The target here is a glutaredoxin domain-containing protein from Actinomycetota; glutaredoxins are small proteins that typically carry out thiol-disulfide exchange. The binder is a nanobody, numbered sequentially along its chain. Every structure and every outcome below is computed, not measured: a structure prediction model's interface score is the basis for inferring what each sequence change does.

Target sequence: MAGEIVVYTRPGCPFCFMLRRGLRKRKIRFTEVNIWEDPAAAAAVRAVADGNETVPTVHVAGQWLVNPKAAKVAELAAA

Starting nanobody sequence: QVQLVESGGGLVQPGRSLRLSCAASGYTYSFPYEAWYRQAPGKQRELVASIFDSGRTDYADSVKGRFTISRDNGKNTVYLQMNSLKPEDTAVYYCNVLPYSYWGQGTQVTVSS

Folding the sequences together gives this model.
């Protein structure tokens, strides 16, 4: 679990699709959590996204990133 | 597999304090997010306090200034210090961790004169 990259998503999210593709192209392993099916995950996202359920939101290397590009996620994963 | 065990609940008079503990086992890493929820009879479970792996904390308005969430990094234990307790704080308190929403069995807190 430590070092795990977690991508918070929801169904029908275009930016989540783009991020997923970018991470897979870079061969970065990640776990997805659907915030529509997990109220506690939604609450965590709201806390880091100024009260909004903004997705994708990513936890990587001890940091929470709201709507990041795959390159930024890759940068932190490599650090 | 992760197990969470809450403890520290009880019956107390208004204005008194309690400290809840949530001990985690079966997990060798830090959790990105840990939280306390509560559920009063006939009501929906509500978020009370949360703590991120960064150390950031957030509180429900109804408990702000009275409750403090903290973490003992060496023991995989999260605490909820509850001061100035009121009858409306009466509930079953649950701890929760992410990314895979694990929940404890709950601990009862009753505030009554």
């Amino acid at each position: 679990m430590a070092g795990e990259i977690v991508v918070y998503t929801r169904p029908g999210c275009p930016f989540c699709f783009m991020l997923r593709r970018g991470l897979r192209k870079r061969k970065i392993r990640f776990t997805e959590v659907n915030i529509w099916e997990d109220p506690a995950a939604a609450a965590a996202v709201r806390a880091v996204a100024d009260g909004n359920e903004t997705v994708p939101t990513v936890h990587v290397a001890g940091q929470w990133l709201v709507n990041p590009k795959a390159a930024k996620v890759a940068e932190l994963a490599a650090a | 597999q992760v197990q969470l065990v809450e403890s520290g609940g009880g019956l107390v008079q208004p204005g008194r304090s309690l400290r809840l503990s949530c001990a985690a086992s079966g997990y060798t890493y830090s959790f990105p997010y840990e939280a306390w929820y509560r559920q009063a009879p006939g009501k929906q479970r509500e978020l009370v306090a949360s703590i991120f792996d960064s150390g950031r904390t957030d509180y429900a308005d109804s408990v702000k200034g009275r409750f403090t969430i903290s973490r003992d990094n060496g023991k995989n234990t999260v605490y909820l210090q509850m001061n100035s307790l009121k009858p409306e704080d009466t509930a079953v308190y649950y701890c929760n961790v992410l990314p895979y929403s694990y929940w404890g069995q709950g601990t009862q807190v009753t505030v009554s004169s």

How does the starting design sit? All three of the nanobody's CDRs take part. In CDR1, Y29 touches the target's A2, P32 lies against H59 and W64, and Y33 rests on A44. In CDR2, F52 covers A47, V48 and W64, D53 hydrogen-bonds to H59, and the side chain of R56 hydrogen-bonds to the backbone of A47. In CDR3, L98 sits against A40 and A41, P99 against V6, and Y100 against T31 while also hydrogen-bonding to E4; S101 hydrogen-bonds to D38. The target thus offers a greasy, alanine-rich helical surface beside W64, with polar partners around it.

What happens when two CDR1 residues change together, Y to Q at position 29 and E to M at position 34? Y29 touches only A2, and E34 has no lasting contact with the target. The pair is predicted to improve binding, so Q29 and M34 are carried forward in the new incumbent. Q29 now lies against the target's G3, and its side chain hydrogen-bonds to the backbone of E4, while M34 still makes no contact. The new polar contact may help, but the two substitutions are not separated.

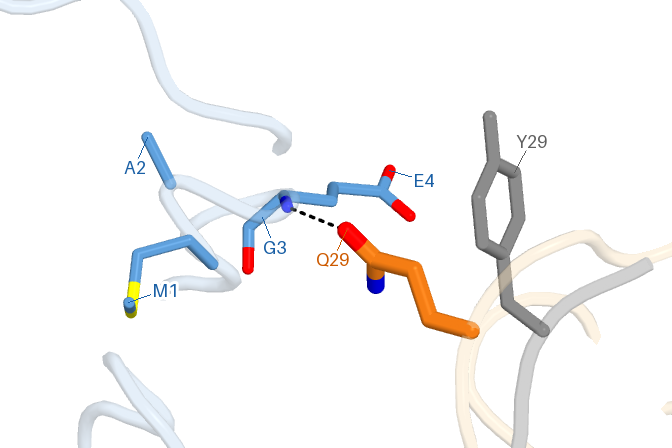
Close-up of Y to Q at position 29, with the old side chain in gray, the new one in orange and the target's M1, A2, G3 and E4 in blue. Dashes in these pictures mark polar contacts in a single prediction; the text follows the consensus of the predictions, so the two can differ.

Can CDR2 take F to M at position 52 together with D to L at position 58? In the incumbent, F52 covers the target's A44, A47, V48 and W64, while D58 only grazes A47. Predicted affinity is far lower, and the incumbent stays. The model offers no trustworthy placement for either new residue, so there are no new contacts to read. Losing the aromatic ring at 52 may contribute, though the change at 58 could matter too.

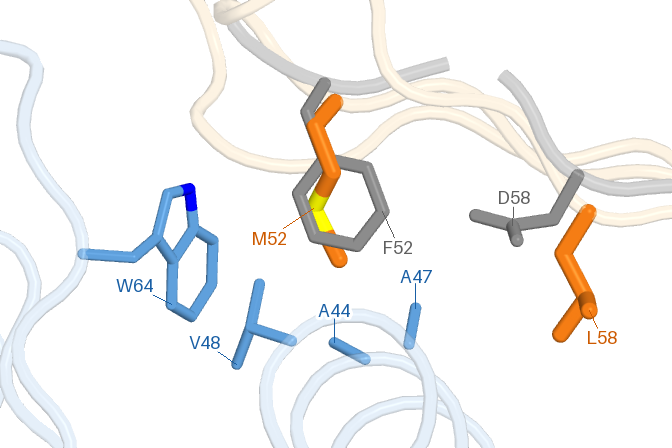
Close-up of F to M at position 52 and D to L at position 58, with the target's A44, A47, V48 and W64.

What if the ring at 52 is kept but given a hydroxyl, F to Y, while position 101 goes from S to T? F52 has the same four neighbors as before, and S101 hydrogen-bonds to the target's D38. This double substitution is predicted to bind much more weakly, and the incumbent is retained. Neither residue is placed reliably. A polar hydroxyl could be unwelcome in the greasy patch around 52, but the step cannot say which of the two changes does the damage.

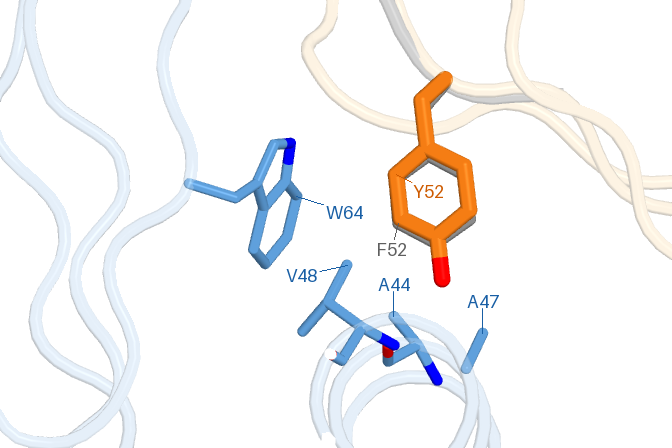
Close-up of F to Y at position 52, laid onto the earlier design's pose, with the target's A44, A47, V48 and W64.

Would a larger aromatic residue serve better in CDR1, with Y to W at position 33? Y33 rests on the target's A44. The substitution is predicted to impair binding, and it is not kept. W33 reaches A40 as well as A44, and the binder's L98 gains Y8. Elsewhere, however, D53 loses its hydrogen bond to W64 and its contact with G62, and Y100 loses its hydrogen bond to T31. One inference is that the bulkier side chain disturbs neighboring contacts that are worth more than what it gains.

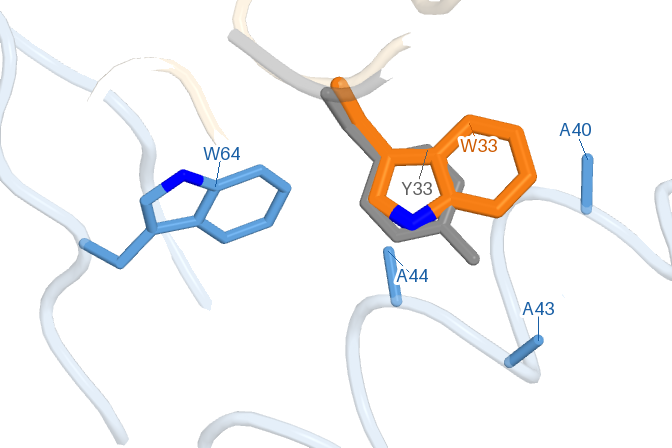
Close-up of Y to W at position 33, with the target's A40, A43, A44 and W64.

How does position 52 fare when F to L is the only substitution? F52 spans A44, A47, V48 and W64 on the target. Predicted affinity is lower, so F52 remains. L52 still touches A47, V48 and W64, but not A44. Y33 picks up A43, while Y27 and Q29 lose their hydrogen bonds to E4 and D53 loses G62. Leucine is greasy but smaller than phenylalanine and has no ring, which probably makes it a poorer cover for this patch.

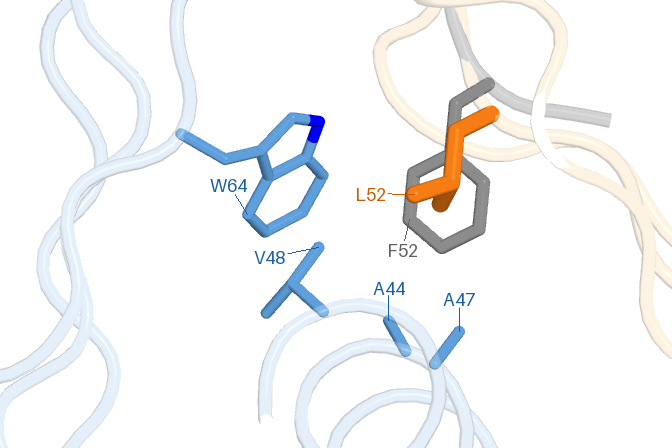
Close-up of F to L at position 52, with the target's A44, A47, V48 and W64.

What do Y to G at position 27 and R to V at position 56 do as a pair? Y27 hydrogen-bonds to the target's E4. R56 lies against A47, and its side chain hydrogen-bonds to that residue's backbone. The pair is predicted to bind more weakly, leaving the incumbent in place. Neither G27 nor V56 holds a lasting contact, and Q29 and D53 lose hydrogen bonds as well. Glycine and valine have no polar side-chain group to replace what was there, a likely reason for the loss, though its split between the two positions is unknown.

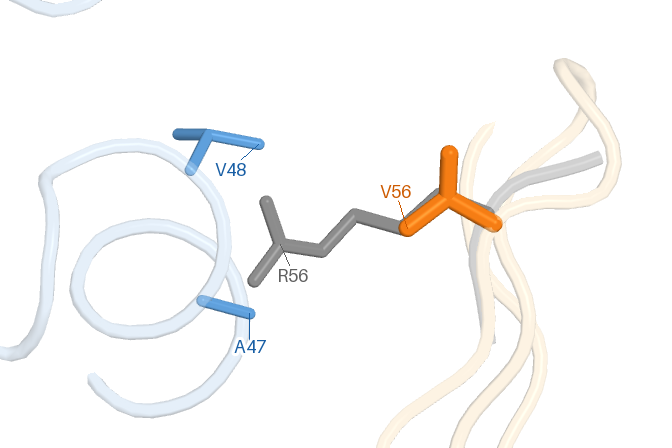
Close-up of R to V at position 56, with the target's A47 and V48.

Can the contacts around the target's H59 and W64 survive P to Q at position 32 with D to Y at position 53? P32 lies against both of those residues. D53 hydrogen-bonds to both and also touches G62. Predicted affinity drops sharply, and both original residues stay. The model cannot settle on a pose for the new pair. Tyrosine lacks aspartate's negative charge, which may matter beside H59 and W64, but the proline is lost in the same step, so the blame cannot be assigned.

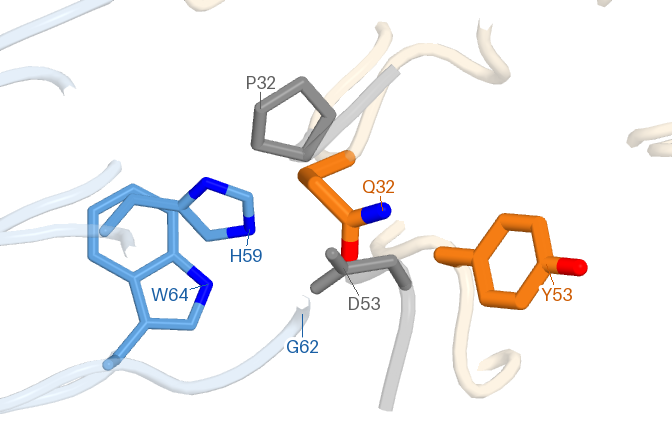
Close-up of P to Q at position 32 and D to Y at position 53, with the target's H59, G62 and W64.

Does CDR3 tolerate P to H at position 99? P99 sits against the target's V6. The change is predicted to impair binding severely, and the incumbent keeps its proline. No dependable contacts can be read for H99. Histidine is larger and more polar than proline, so it may suit a spot beside a valine less well.

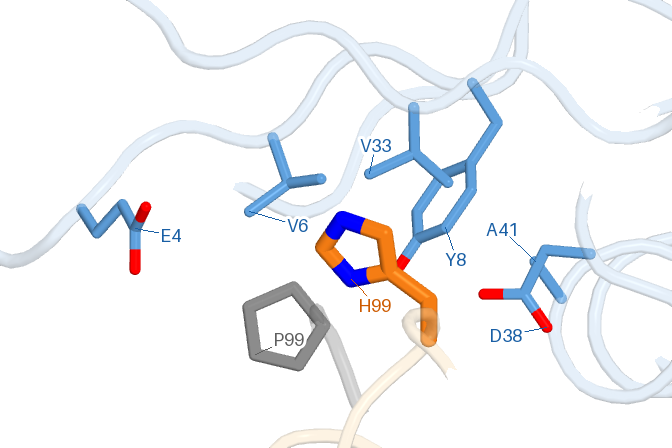
Close-up of P to H at position 99, laid onto the earlier design's pose, with the target's E4, V6, Y8, V33, D38 and A41.

Next door, what does L to R at position 98 do? L98 rests on the target's A40 and A41. The design is predicted to bind far more weakly, and the leucine stays. R98 has no position the model is sure of. The simplest inference is that a long, charged side chain is a poor match for small, nonpolar alanines.

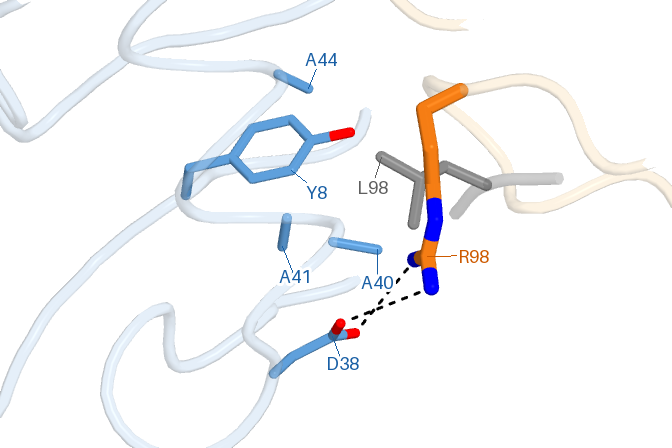
Close-up of L to R at position 98, with the target's Y8, D38, A40, A41 and A44.

What if position 56 keeps its positive charge but changes shape, R to K? R56 lies against the target's A47 and hydrogen-bonds to its backbone. Predicted affinity is higher, and K56 joins the incumbent. Its side chain keeps the hydrogen bond to the backbone of A47, though the arginine's broader contact with that residue is gone. The contacts show what is preserved, but not why lysine comes out ahead.

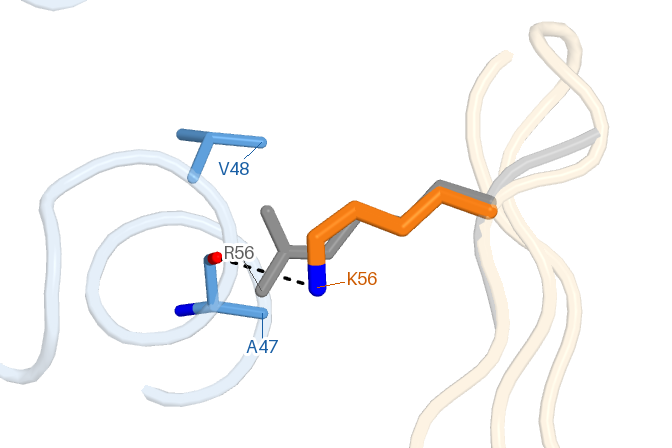
Close-up of R to K at position 56, with the target's A47 and V48.

Can smaller residues do the job at two positions at once, Y to T at 33 and K to T at 56? Y33 rests on A44, and K56 hydrogen-bonds to the backbone of A47. Together these substitutions are predicted to weaken binding greatly, and neither is kept. The interface is no longer confidently modelled at either site. Threonine is much smaller than tyrosine and shorter than lysine, so it may fail to reach the same partners, but the two effects remain entangled.

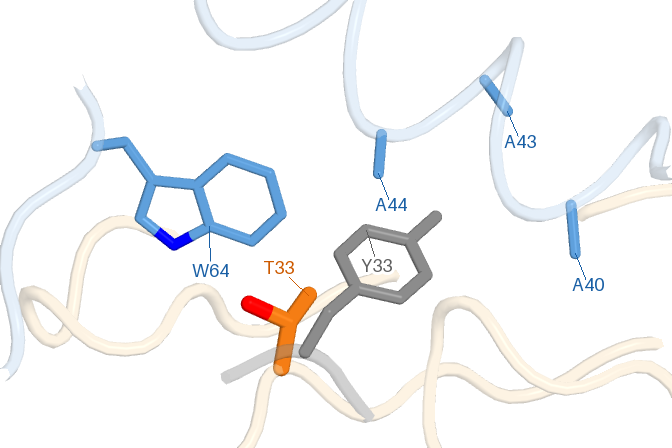
Close-up of Y to T at position 33, laid onto the earlier design's pose, with the target's A40, A43, A44 and W64.

Do changes at the margin matter, T to S at position 28 with D to N at position 58? T28 makes no lasting contact with the target, and D58 only skims A47. The design is predicted to bind more tightly, so S28 and N58 enter the incumbent. Their contacts look just as they did: none for S28, a glancing one with A47 for N58. Nothing in the contacts explains the gain, and the two substitutions are not tested apart.

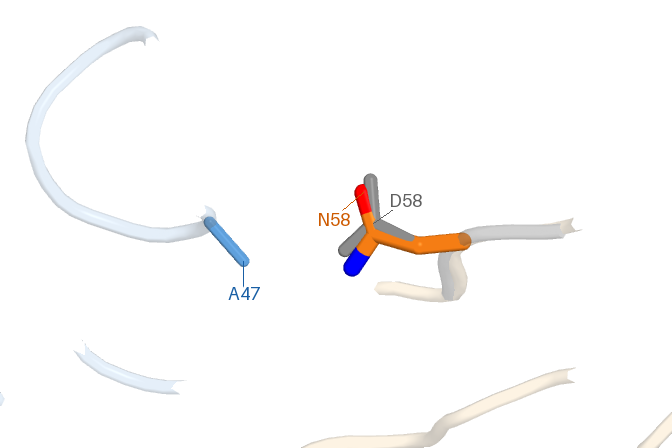
Close-up of D to N at position 58, with the target's A47.

In this updated background, how do Y to W at position 33 and P to H at position 99 behave together? Y33 rests on A44. P99 sits against V6, and its backbone hydrogen-bonds to Y8. Predicted affinity is much lower, and the incumbent holds. The model commits to no placement for either new residue. Since P to H alone has already brought a large predicted loss in an earlier background, the histidine is a plausible main cause, though not a proven one.

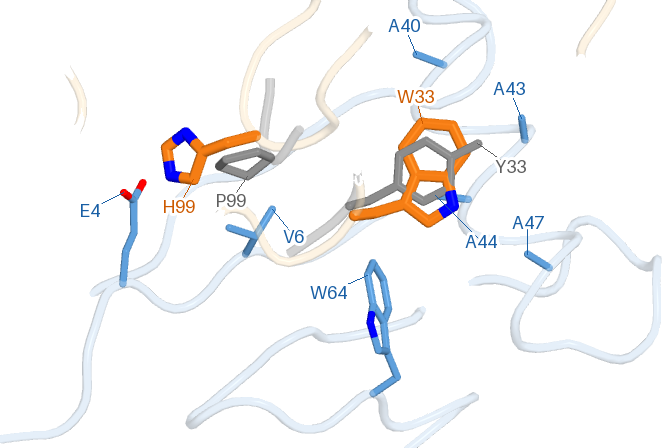
Close-up of Y to W at position 33 and P to H at position 99, with the target's E4, V6, A40, A43, A44, A47 and W64.

And Y to W at position 33 by itself, in the same background? Once more, the residue being replaced rests on the target's A44. Binding is predicted to be weaker, and Y33 stays. W33 touches A43, A44 and A47, and D53 gains contact with H59, so the visible contacts grow while the prediction worsens. The contacts do not account for this; tryptophan's extra bulk may simply fit poorly.

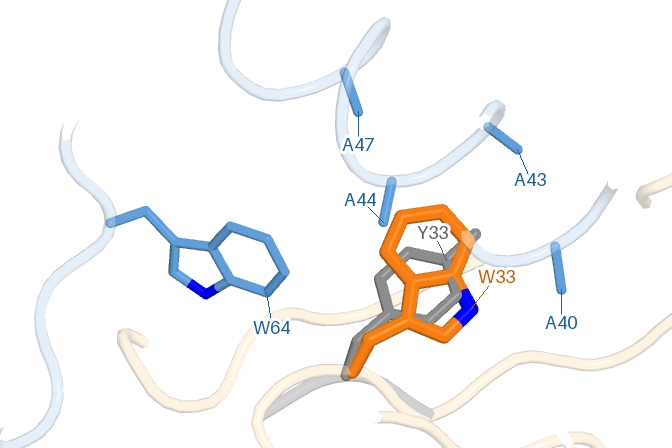
Close-up of Y to W at position 33, with the target's A40, A43, A44, A47 and W64.

What does S to L at position 101 change? S101 hydrogen-bonds to the target's D38 through both its side chain and its backbone. The substitution is predicted to impair binding severely, and the serine is retained. L101 is not placed with any confidence. Leucine's nonpolar side chain cannot hydrogen-bond to the charged D38, which is the likeliest source of trouble.

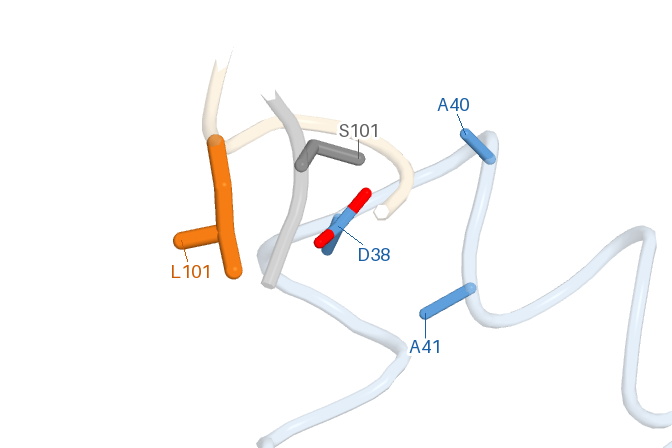
Close-up of S to L at position 101, laid onto the earlier design's pose, with the target's D38, A40 and A41.

Finally, what follows from F to L at position 52 combined with N to S at position 96? F52 covers A44, A47, V48 and W64, and N96 has only a slight contact with A40. Predicted affinity is far lower, and the incumbent stands. L52 again misses A44, and S96 touches nothing lasting. Y33 gains A43 and D53 gains H59, but D53 loses G62, P99 loses its backbone hydrogen bond to Y8, and Y100 loses V33. The smaller, ringless leucine again seems a poorer cover; how much the change at 96 adds is unclear.

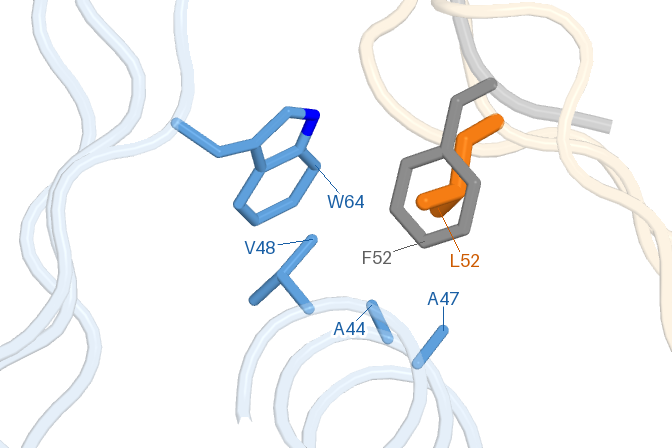
Close-up of F to L at position 52, with the target's A44, A47, V48 and W64.

So which design is the overall best? It is the incumbent that carries S28, Q29, M34, K56 and N58. It is predicted to bind far more tightly than the starting design, and its modelled interface is held with moderate confidence.

Final nanobody sequence: QVQLVESGGGLVQPGRSLRLSCAASGYSQSFPYMAWYRQAPGKQRELVASIFDSGKTNYADSVKGRFTISRDNGKNTVYLQMNSLKPEDTAVYYCNVLPYSYWGQGTQVTVSS

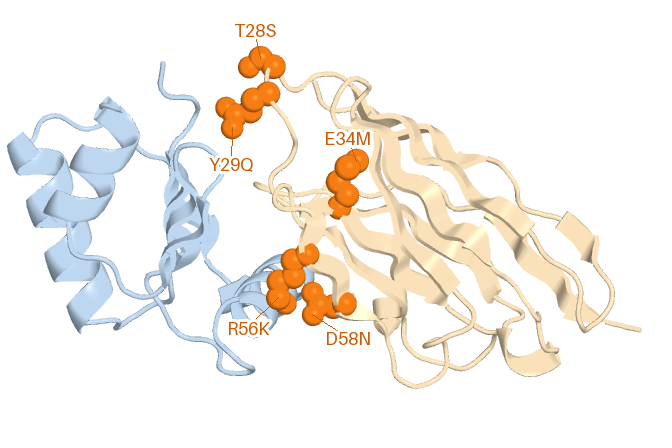
The whole final complex, with the target in pale blue, the binder in pale orange and the side chains that differ from the start as orange spheres.

What does this target want from a binder? The predictions favor a nonpolar core edged with well-placed polar groups. At 52, they favor phenylalanine over the helix alanines, V48 and W64: leucine alone is worse, and methionine and tyrosine fail in combinations. At 33, tyrosine over A44 is preferred to the larger tryptophan, while threonine fares badly alongside another change. In CDR3, L98 suits A40 and A41, where arginine is strongly disfavored, and P99 suits V6, where histidine is.

Around that core, the predictions favor a small hydrogen-bonding serine at 101 to meet D38; leucine there is costly, and threonine is tried only alongside a change at 52. At 56, a positively charged side chain that reaches the backbone of A47 looks best, with lysine ahead of arginine. Q29, facing the backbone of E4, belongs to a favorable pair. P32 and D53, near H59 and W64, are best left alone, although they are only tested together. Y27 and Y100 both hydrogen-bond to E4, but Y27 changes only as part of a pair and Y100 is never varied, so their importance is suggested by contacts alone. What to avoid, on these predictions, is charge against the alanines, lost aromatic cover at 52, extra bulk at 33, and a greasy side chain facing D38.